The target is the cyanophage baseplate Pam3 plug gp18 domain-containing protein, or possibly one domain of it.

Target sequence: MIYITVPDENDSLSQITINETDYNIRFTYNECYDYWSFGLYNSDEEPVVAMTRIVPNFPLFHFYSGGSLPDGVFGCISDTEKVGREAFNEGTAEFVFIPSDEMDE

Starting nanobody, numbered sequentially along the chain: QVQLVESGGGLVQAGGSLRLSCAASGSISGLLAMGWYRQAPGKQRELVATISSKDEPEYADSVKGRFTISRDNAKNTVYLQMNSLKPEDTAVYYCRHLVWRDLPLITYWGQGTQVTVSS

Here is the predicted structure of the unmutated complex.
Amino acid sequence: MIYITVPDENDSLSQITINETDYNIRFTYNECYDYWSFGLYNSDEEPVVAMTRIVPNFPLFHFYSGGSLPDGVFGCISDTEKVGREAFNEGTAEFVFIPSDEMDE
Amino acid sequence: QVQLVESGGGLVQAGGSLRLSCAASGSISGLLAMGWYRQAPGKQRELVATISSKDEPEYADSVKGRFTISRDNAKNTVYLQMNSLKPEDTAVYYCRHLVWRDLPLITYWGQGTQVTVSS
């Protein structure tokens, strides 16, 4: 399981490596409706995962038929049902990638 | 229903060692991770160490080289060996198990065990 840093910014783009493949991950916070979203881009800056609302404690699973998807699921571990602006800063929420081979246990 | 029971906390002198244990009641299927978090008074809860279902450990930078996370053969018990303890390590230590069964993702927390490191 990979713990992913969510920067303290309303819109950020960071590099992450999953299974030796580099991606760019974008996090956005919507102040009007009070939610976070994430998106994933390959090294050519093409979207691999469209911007998807982060909801707690469910796999964040959104397909493009792009063929370069990482083998696993993204998720948000949360103590609460609402993932507010400060949730990642306060440690009440964590953003993770769960490889498929870790989910077979 | 899973219940987590921590033990091994207490008072120790700086430079000393403690071993925390966390035992889960009942059978756990779909275990993704086990870990230790800590919270000092007036501070936010922070990750100390985690171990995945594939026995891959991860540590906070502040404890690397001093703390070791492990689990037993049954994988129902997780341990934290804490060496070279510092006053800054003083906190309530919480065990967490993260479970994926179907939906949703489920978190179990222990009640916490106090660790106090005197100078």
């Amino acid at each position: 399981m990979i713990y992913i840093t969510v920067p303290d910014e309303n819109d950020s783009l960071s590099q992450i490596t999953i299974n030796e493949t580099d991606y760019n991950i974008r996090f956005t916070y919507n102040e009007c409706y009070d939610y976070w979203s994430f998106g994933l881009y390959n090294s050519d800056e093409e979207p691999v995962v469209a911007m998807t609302r982060i909801v707690p404690n469910f796999p964040l699973f959104h397909f493009y038929s792009g063929g370069s998807l990482p083998d696993g699921v993204f998720g948000c571990i949360s103590d609460t049902e609402k993932v507010g602006r400060e949730a990642f800063n306060e440690g009440t929420a964590e953003f993770v990638f769960i490889p498929s081979d870790e989910m077979d246990e | 229903q899973v219940q987590l029971v921590e033990s091994g906390g207490g008072l120790v002198q700086a430079g000393g060692s403690l071993r925390l244990s966390c035992a889960a009641s009942g059978s756990i299927s779909g275990l993704l991770a086990m870990g230790w978090y800590r919270q000092a008074p007036g501070k936010q809860r922070e990750l100390v160490a985690t171990i995945s279902s594939k026995d891959e450990p991860e540590y906070a930078d502040s404890v690397k080289g001093r703390f070791t996370i492990s689990r037993d053969n049954a994988k129902n018990t997780v341990y934290l060996q804490m060496n070279s303890l510092k006053p800054e390590d003083t906190a309530v230590y919480y065990c967490r198990h993260l479970v994926w069964r179907d939906l949703p993702l489920i978190t179990y927390w222990g009640q916490g065990t106090q660790v106090t490191v005197s100078s």

All structures and effects described here were computed, and none was measured in an experiment.

The first round made the substitution Arg96→Tyr in the nanobody's CDR3, where the arginine formed a salt bridge with the target's Glu94 and a hydrogen bond to its Tyr3. Predicted affinity was far lower, and the variant could not be placed reliably on the target. Tyrosine has no positive charge to offer a glutamate, so losing the salt bridge was a likely cause. The starting design remained the template, the best design so far and the basis for the next substitution.

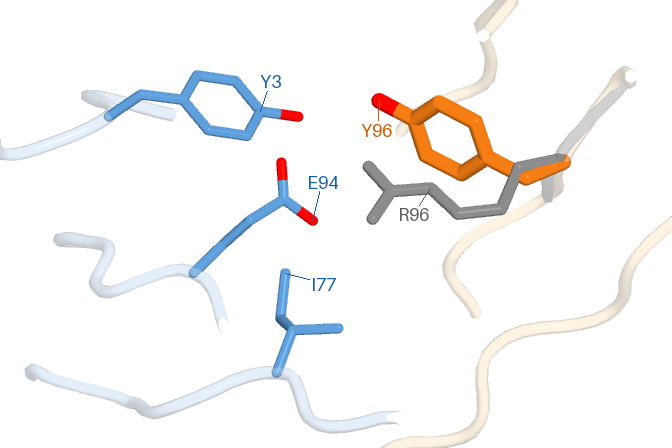
Arg96→Tyr laid onto the earlier pose, with the old side chain in gray, the new one in orange and the target's Tyr3, Ile77 and Glu94 in blue. In every panel, a dashed line is a polar contact in that particular model; the text counts only contacts that most of the models share.

Next came Trp100→Leu, also in CDR3, replacing a ring that rested against the target's Pro59. The design ranked about level with the template and was not kept. Leucine leaned on the target's Met103 instead, while the binder's Lys54 gained a salt bridge to the target's Asp101. The new contacts may simply have offset the lost one.

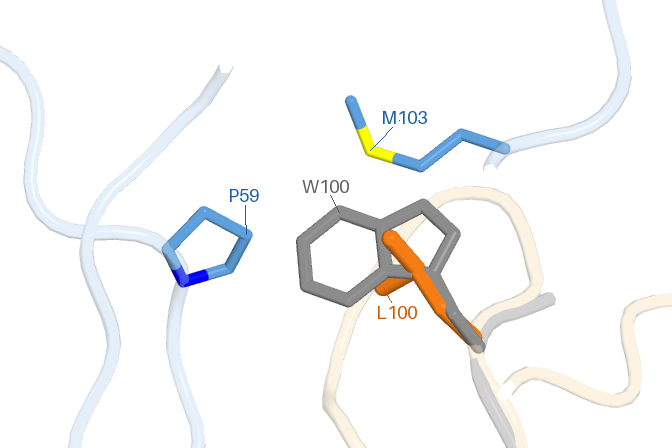
Trp100→Leu with the target's Pro59 and Met103.

In CDR2, Ser52→Gly removed a side chain that only grazed the target's Met1 and Glu102. Predicted affinity was essentially unchanged, and the serine stayed. Glycine made no lasting contact, which suggested that the serine's hydroxyl had been contributing little.

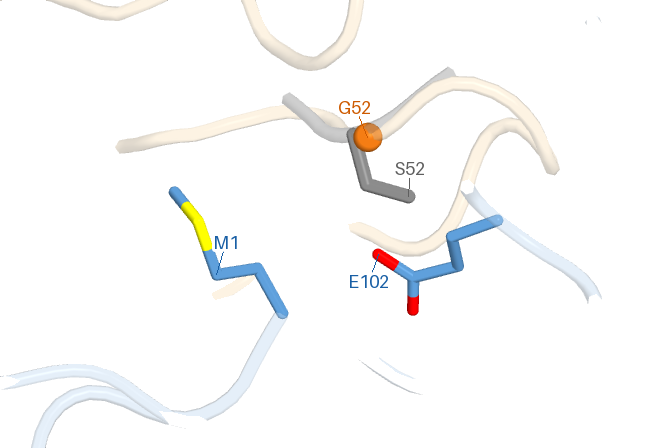
Ser52→Gly with the target's Met1 and Glu102.

Round four combined Thr50→Leu + Leu103→Glu. The threonine, in CDR2, lay against the target's Tyr3, and the leucine, in CDR3, against its Phe58 and Pro59. This pair ranked far lower, with no dependable binding pose, and was dropped. Leucine might have fitted poorly beside Tyr3, or glutamate might have been unwelcome on a nonpolar patch, but the two effects could not be separated.

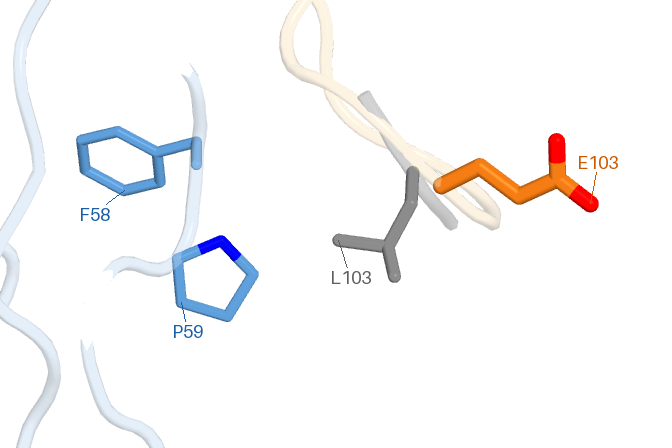
Leu103→Glu, one of the round's two substitutions, with the target's Phe58 and Pro59.

Thr107→Ile altered a CDR3 residue that just brushed Ile77, on a strand of the target. The substitution was expected to enhance affinity, and the variant became the new template. Isoleucine now sat firmly against Ile77. It branches near the backbone as threonine does, but trades the hydroxyl for a longer hydrocarbon arm, which probably covered the target's greasy side chain better.

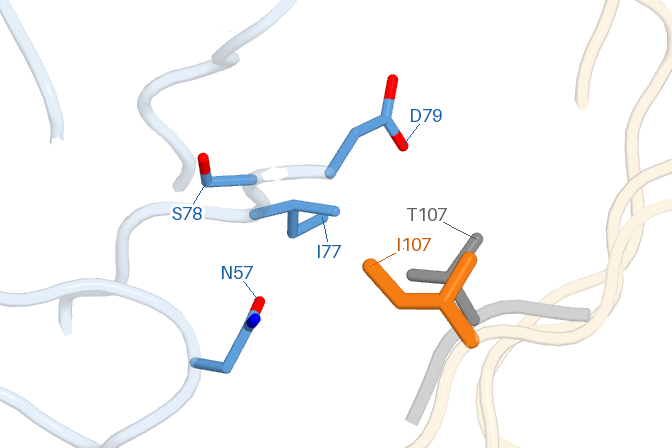
Thr107→Ile with the target's Asn57, Ile77, Ser78 and Asp79.

With Ile107 in place, Leu98→Pro changed a CDR3 residue nestled against the target's Met1 and Ile77. Predicted affinity fell steeply, and no convincing complex emerged. Proline has less reach than leucine, restricts the backbone and lacks an amide hydrogen, so it could have both removed hydrophobic contact and distorted the base of the loop.

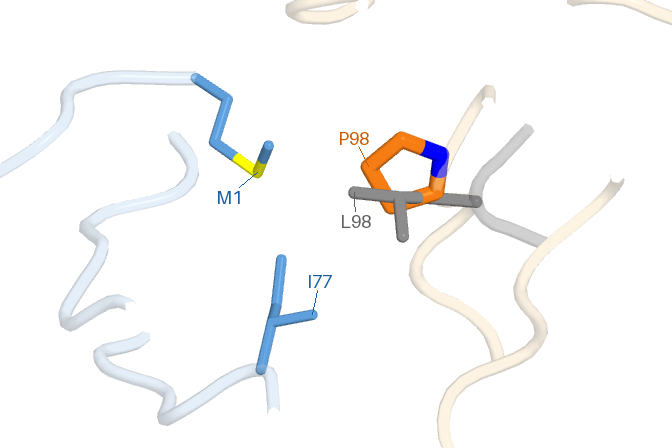
Leu98→Pro with the target's Met1 and Ile77.

Round seven returned to the CDR2 threonine beside the target's Tyr3, this time with Thr50→Ile alone. The variant ranked far below the template, and its position on the target was uncertain. The exchange that had helped at position 107 evidently did not transfer here. Perhaps this site favored a side chain with a polar group, or had no room for a larger branched one.

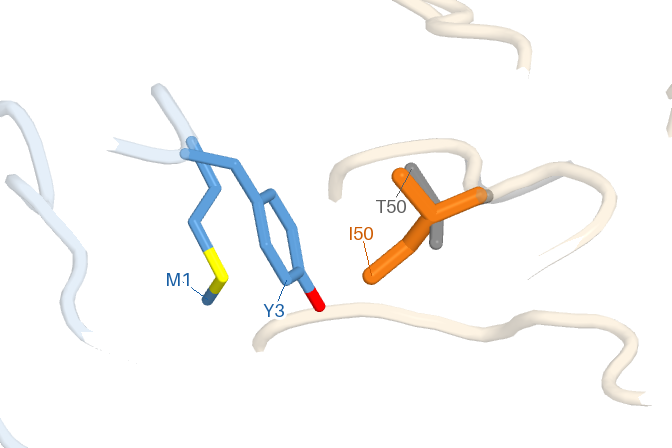
Thr50→Ile with the target's Met1 and Tyr3.

Leu103→Tyr put an aromatic ring where the CDR3 leucine met the target's Phe58 and Pro59. It made no appreciable difference to predicted affinity, so the template was unchanged. Tyrosine lay against the same residues, and the patch apparently accepted the larger side chain without rewarding it.

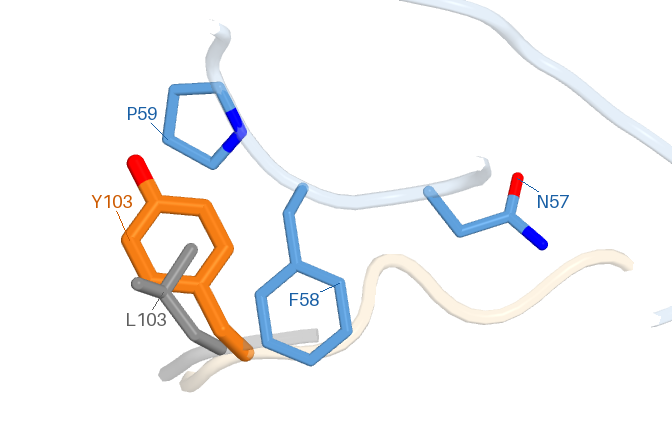
Leu103→Tyr with the target's Asn57, Phe58 and Pro59.

Further along CDR3 came Leu105→Asp. The leucine touched the target's Asn57, and the backbones of the two residues shared a hydrogen bond. Aspartate was expected to reduce affinity sharply, and it left the binder without a well-defined pose. Although a backbone bond does not itself require a particular side chain, bringing a charge close to the target's nonpolar Phe58 and Pro59 may have been too costly.

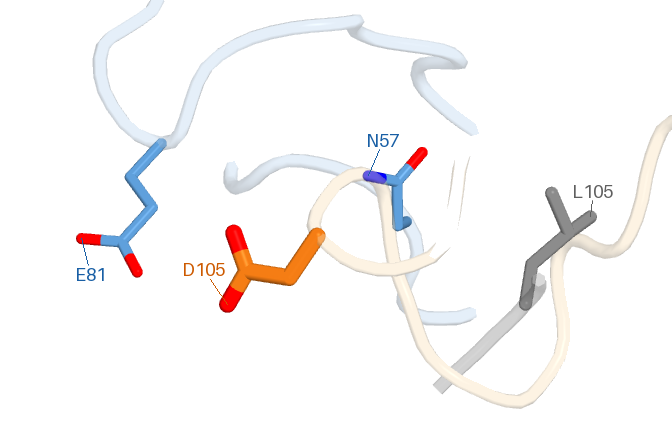
Leu105→Asp laid onto the earlier pose, with the target's Asn57 and Glu81.

The tenth round tried Ser52→Tyr in CDR2, where the template's serine lay against the target's Glu102. The design ranked much lower, and no reliable arrangement of the two proteins was found. Since glycine had been tolerated here, the likeliest explanation was that a bulky ring did not fit.

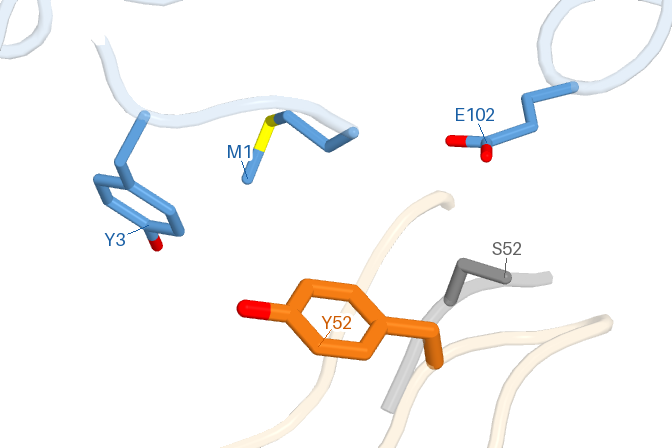
Ser52→Tyr with the target's Met1, Tyr3 and Glu102.

Thr50→Arg + Leu105→Ala then changed both the CDR2 contact with the target's Tyr3 and the CDR3 contact with its Asn57. Predicted affinity was lower, and neither substitution was carried forward. Arg50 still touched Tyr3 and added a salt bridge to the target's Glu94, while Ala105 kept both the contact and the backbone bond with Asn57.

Elsewhere, the binder's Leu32 and Trp100 picked up contacts with the target's Glu102 and Ile77, respectively. However, the binder's Tyr37 no longer pressed against Glu94, its Arg45 lost a salt bridge to Asp79, and its Ser53 lost a hydrogen bond to the backbone of Glu102. The interface seemed to have shifted at a net cost, though neither substitution could be blamed alone.

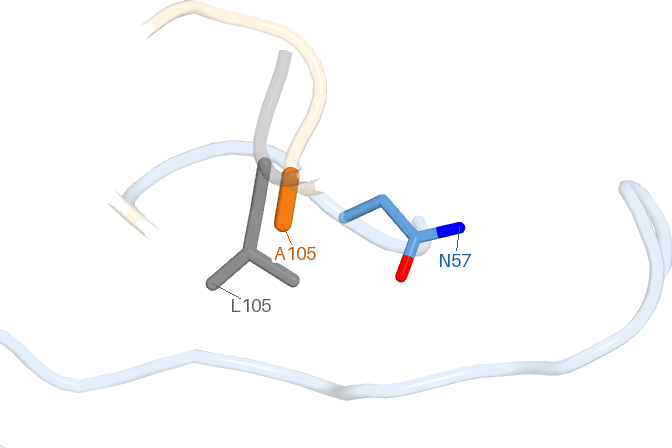
Leu105→Ala, one of the round's two substitutions, with the target's Asn57.

In CDR1, Leu32→Pro replaced a side chain that rested on the target's Met1 and Ile98. A large drop in predicted affinity followed, along with the loss of any trustworthy pose. As at position 98, proline may have bent the backbone unfavorably while withdrawing a hydrophobic contact.

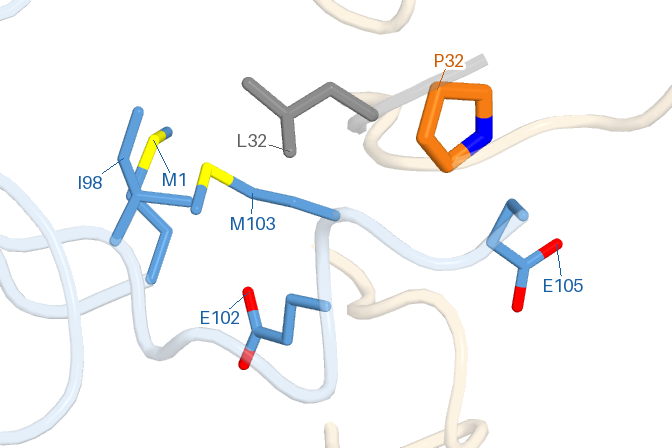
Leu32→Pro with the target's Met1, Ile98, Glu102, Met103 and Glu105.

Round thirteen tested Leu105→Phe at the CDR3 position that touched the target's Asn57 and bonded to its backbone. The variant ranked higher and took over as the template. Phenylalanine preserved both interactions and also reached the target's Phe58, Pro59, Ile77 and Ile98, while the binder's Trp100 gained contact with the target's Met103. The ring appeared to fill a hydrophobic hollow that leucine had left largely unused, which would also explain why aspartate had fared so poorly.

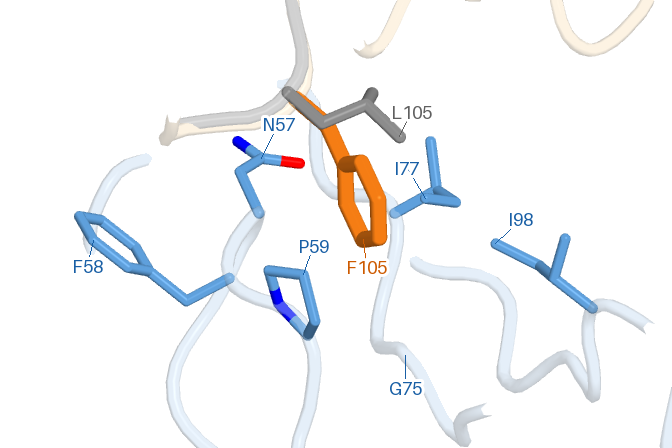
Leu105→Phe with the target's Asn57, Phe58, Pro59, Gly75, Ile77 and Ile98.

On the template carrying Phe105 and Ile107, Ile28→Leu altered a CDR1 residue that had no consistent contact with the target. Predicted affinity held steady, and the substitution was not adopted. Leucine stayed clear of the target too, as might be expected for a swap of similar side chains away from the interface.

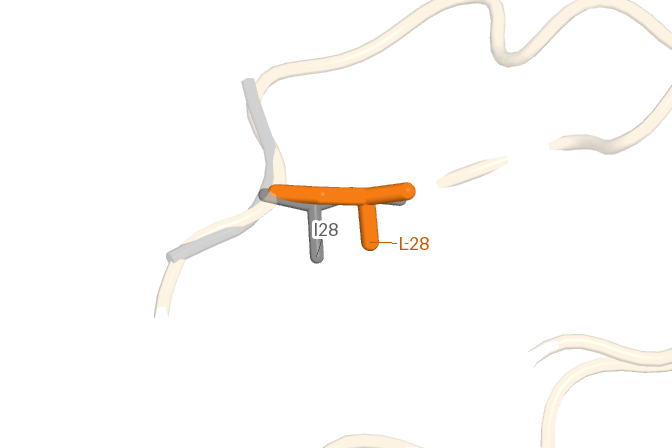
Ile28→Leu, with no target residue close enough to be drawn.

Ser52→Leu revisited the CDR2 serine that lightly touched the target's Met1 and Glu102. It was expected to reduce affinity greatly, and the complex could not be modelled with confidence. With glycine tolerated and both tyrosine and leucine disfavored, this position looked like a tight spot with room for only a small residue.

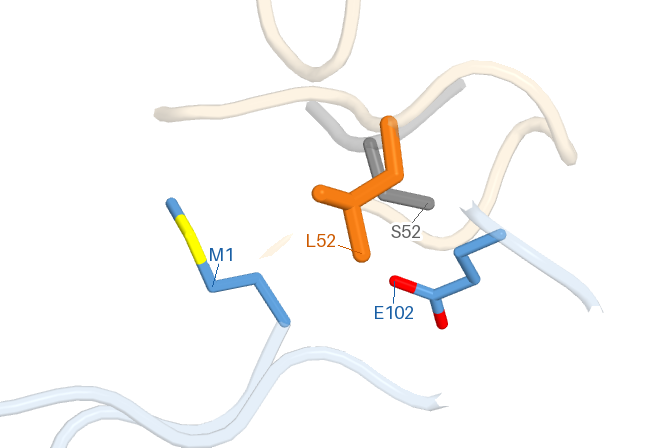
Ser52→Leu with the target's Met1 and Glu102.

Arg96→Asp reversed the charge of the CDR3 residue that formed a salt bridge with the target's Glu94. This design ranked far lower and had no credible pose. In the template's arrangement, aspartate would have turned an attraction into a repulsion. Together with the tyrosine result, this pointed to the arginine's positive charge as an anchor of the interface.

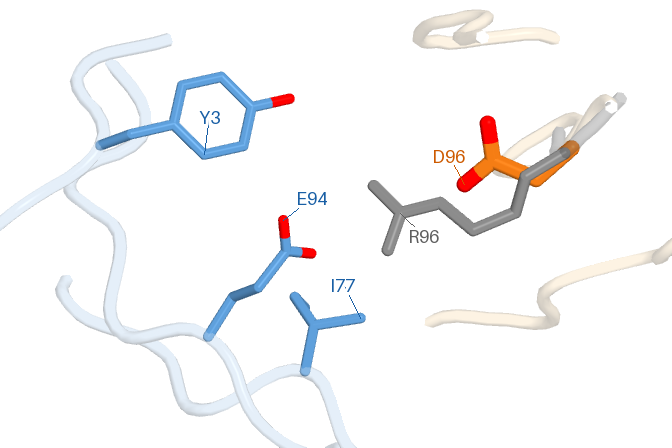
Arg96→Asp laid onto the earlier pose, with the target's Tyr3, Ile77 and Glu94.

Leu32→Ile reshaped the CDR1 side chain, which in this template touched the target's Met1, Ile98 and Met103. The ranking hardly moved, and leucine was retained. Isoleucine held on to Ile98 but lost both methionines. A hydrophobic side chain against Ile98 thus seemed sufficient, hinting that proline's problem had lain more in its effect on the backbone.

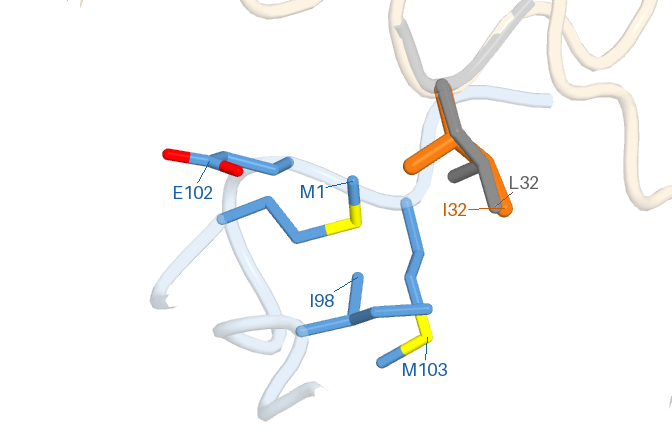
Leu32→Ile with the target's Met1, Ile98, Glu102 and Met103.

Round eighteen paired Ile28→Leu + Leu103→Gly. The CDR1 isoleucine made no regular contact with the target, whereas the CDR3 leucine lay on its Phe58 and Pro59. Predicted affinity was higher, and both substitutions entered the template. Leu28 remained away from the target, Gly103 only skimmed Phe58 and Pro59, and the binder's Thr50 gained a hydrogen bond to the target's Tyr3.

Because Ile28→Leu alone had made no difference on the same template, the glycine was the more likely source of the gain. Its own contacts did not explain the result, though added flexibility may have let the loop settle better around Phe105.

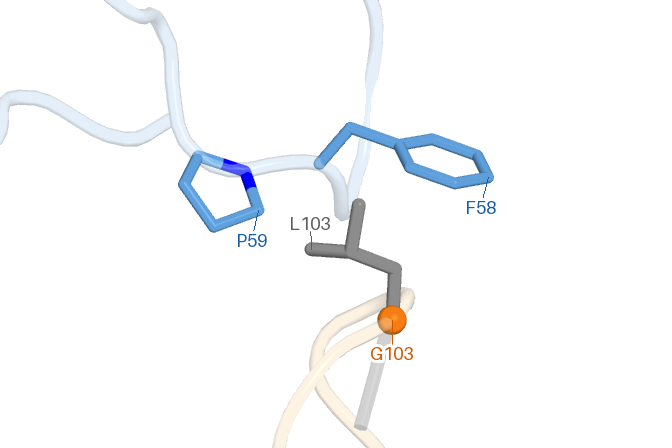
Leu103→Gly, one of the round's two substitutions, with the target's Phe58 and Pro59.

That design was the best overall. It carried Ile28→Leu + Leu103→Gly + Leu105→Phe + Thr107→Ile and ranked far higher than the starting nanobody, although its modelled interface was only moderately certain.

Final sequence: QVQLVESGGGLVQAGGSLRLSCAASGSLSGLLAMGWYRQAPGKQRELVATISSKDEPEYADSVKGRFTISRDNAKNTVYLQMNSLKPEDTAVYYCRHLVWRDGPFIIYWGQGTQVTVSS

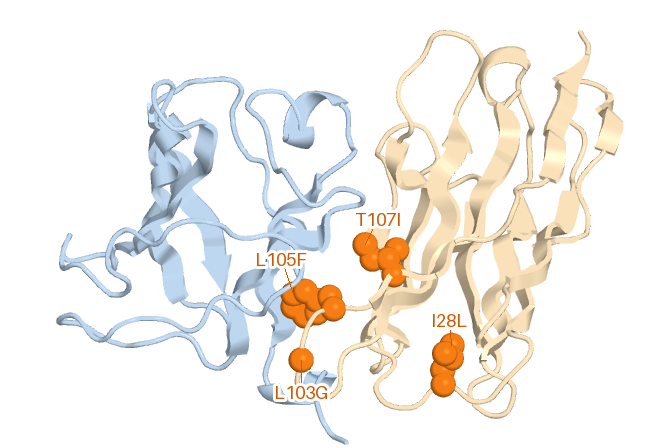
The whole final complex, with the target in pale blue, the binder in pale orange and the side chains that differ from the start as orange spheres.

For this target, the predictions favored hydrophobic coverage of the surface around its Phe58, Pro59, Ile77 and Ile98. On the binder, that meant phenylalanine at 105, with its backbone bonded to the target's Asn57, isoleucine at 107, leucine at 98 and leucine or isoleucine at 32. Position 100 accepted tryptophan or leucine, and position 103 needed no large side chain, with glycine present in the best design.

The favored polar contacts were the binder's Arg96 paired with the target's Glu94 and its Thr50 hydrogen-bonded to the target's Tyr3. In the final model, the framework residues Tyr37, Arg45 and Trp109 supported these through polar contacts with the target's Glu94 and Asp79, though they were never varied. The predictions argued against removing or reversing the positive charge at 96, and against aspartate at 105, proline at 32 or 98, isoleucine at 50 and anything bulky at 52.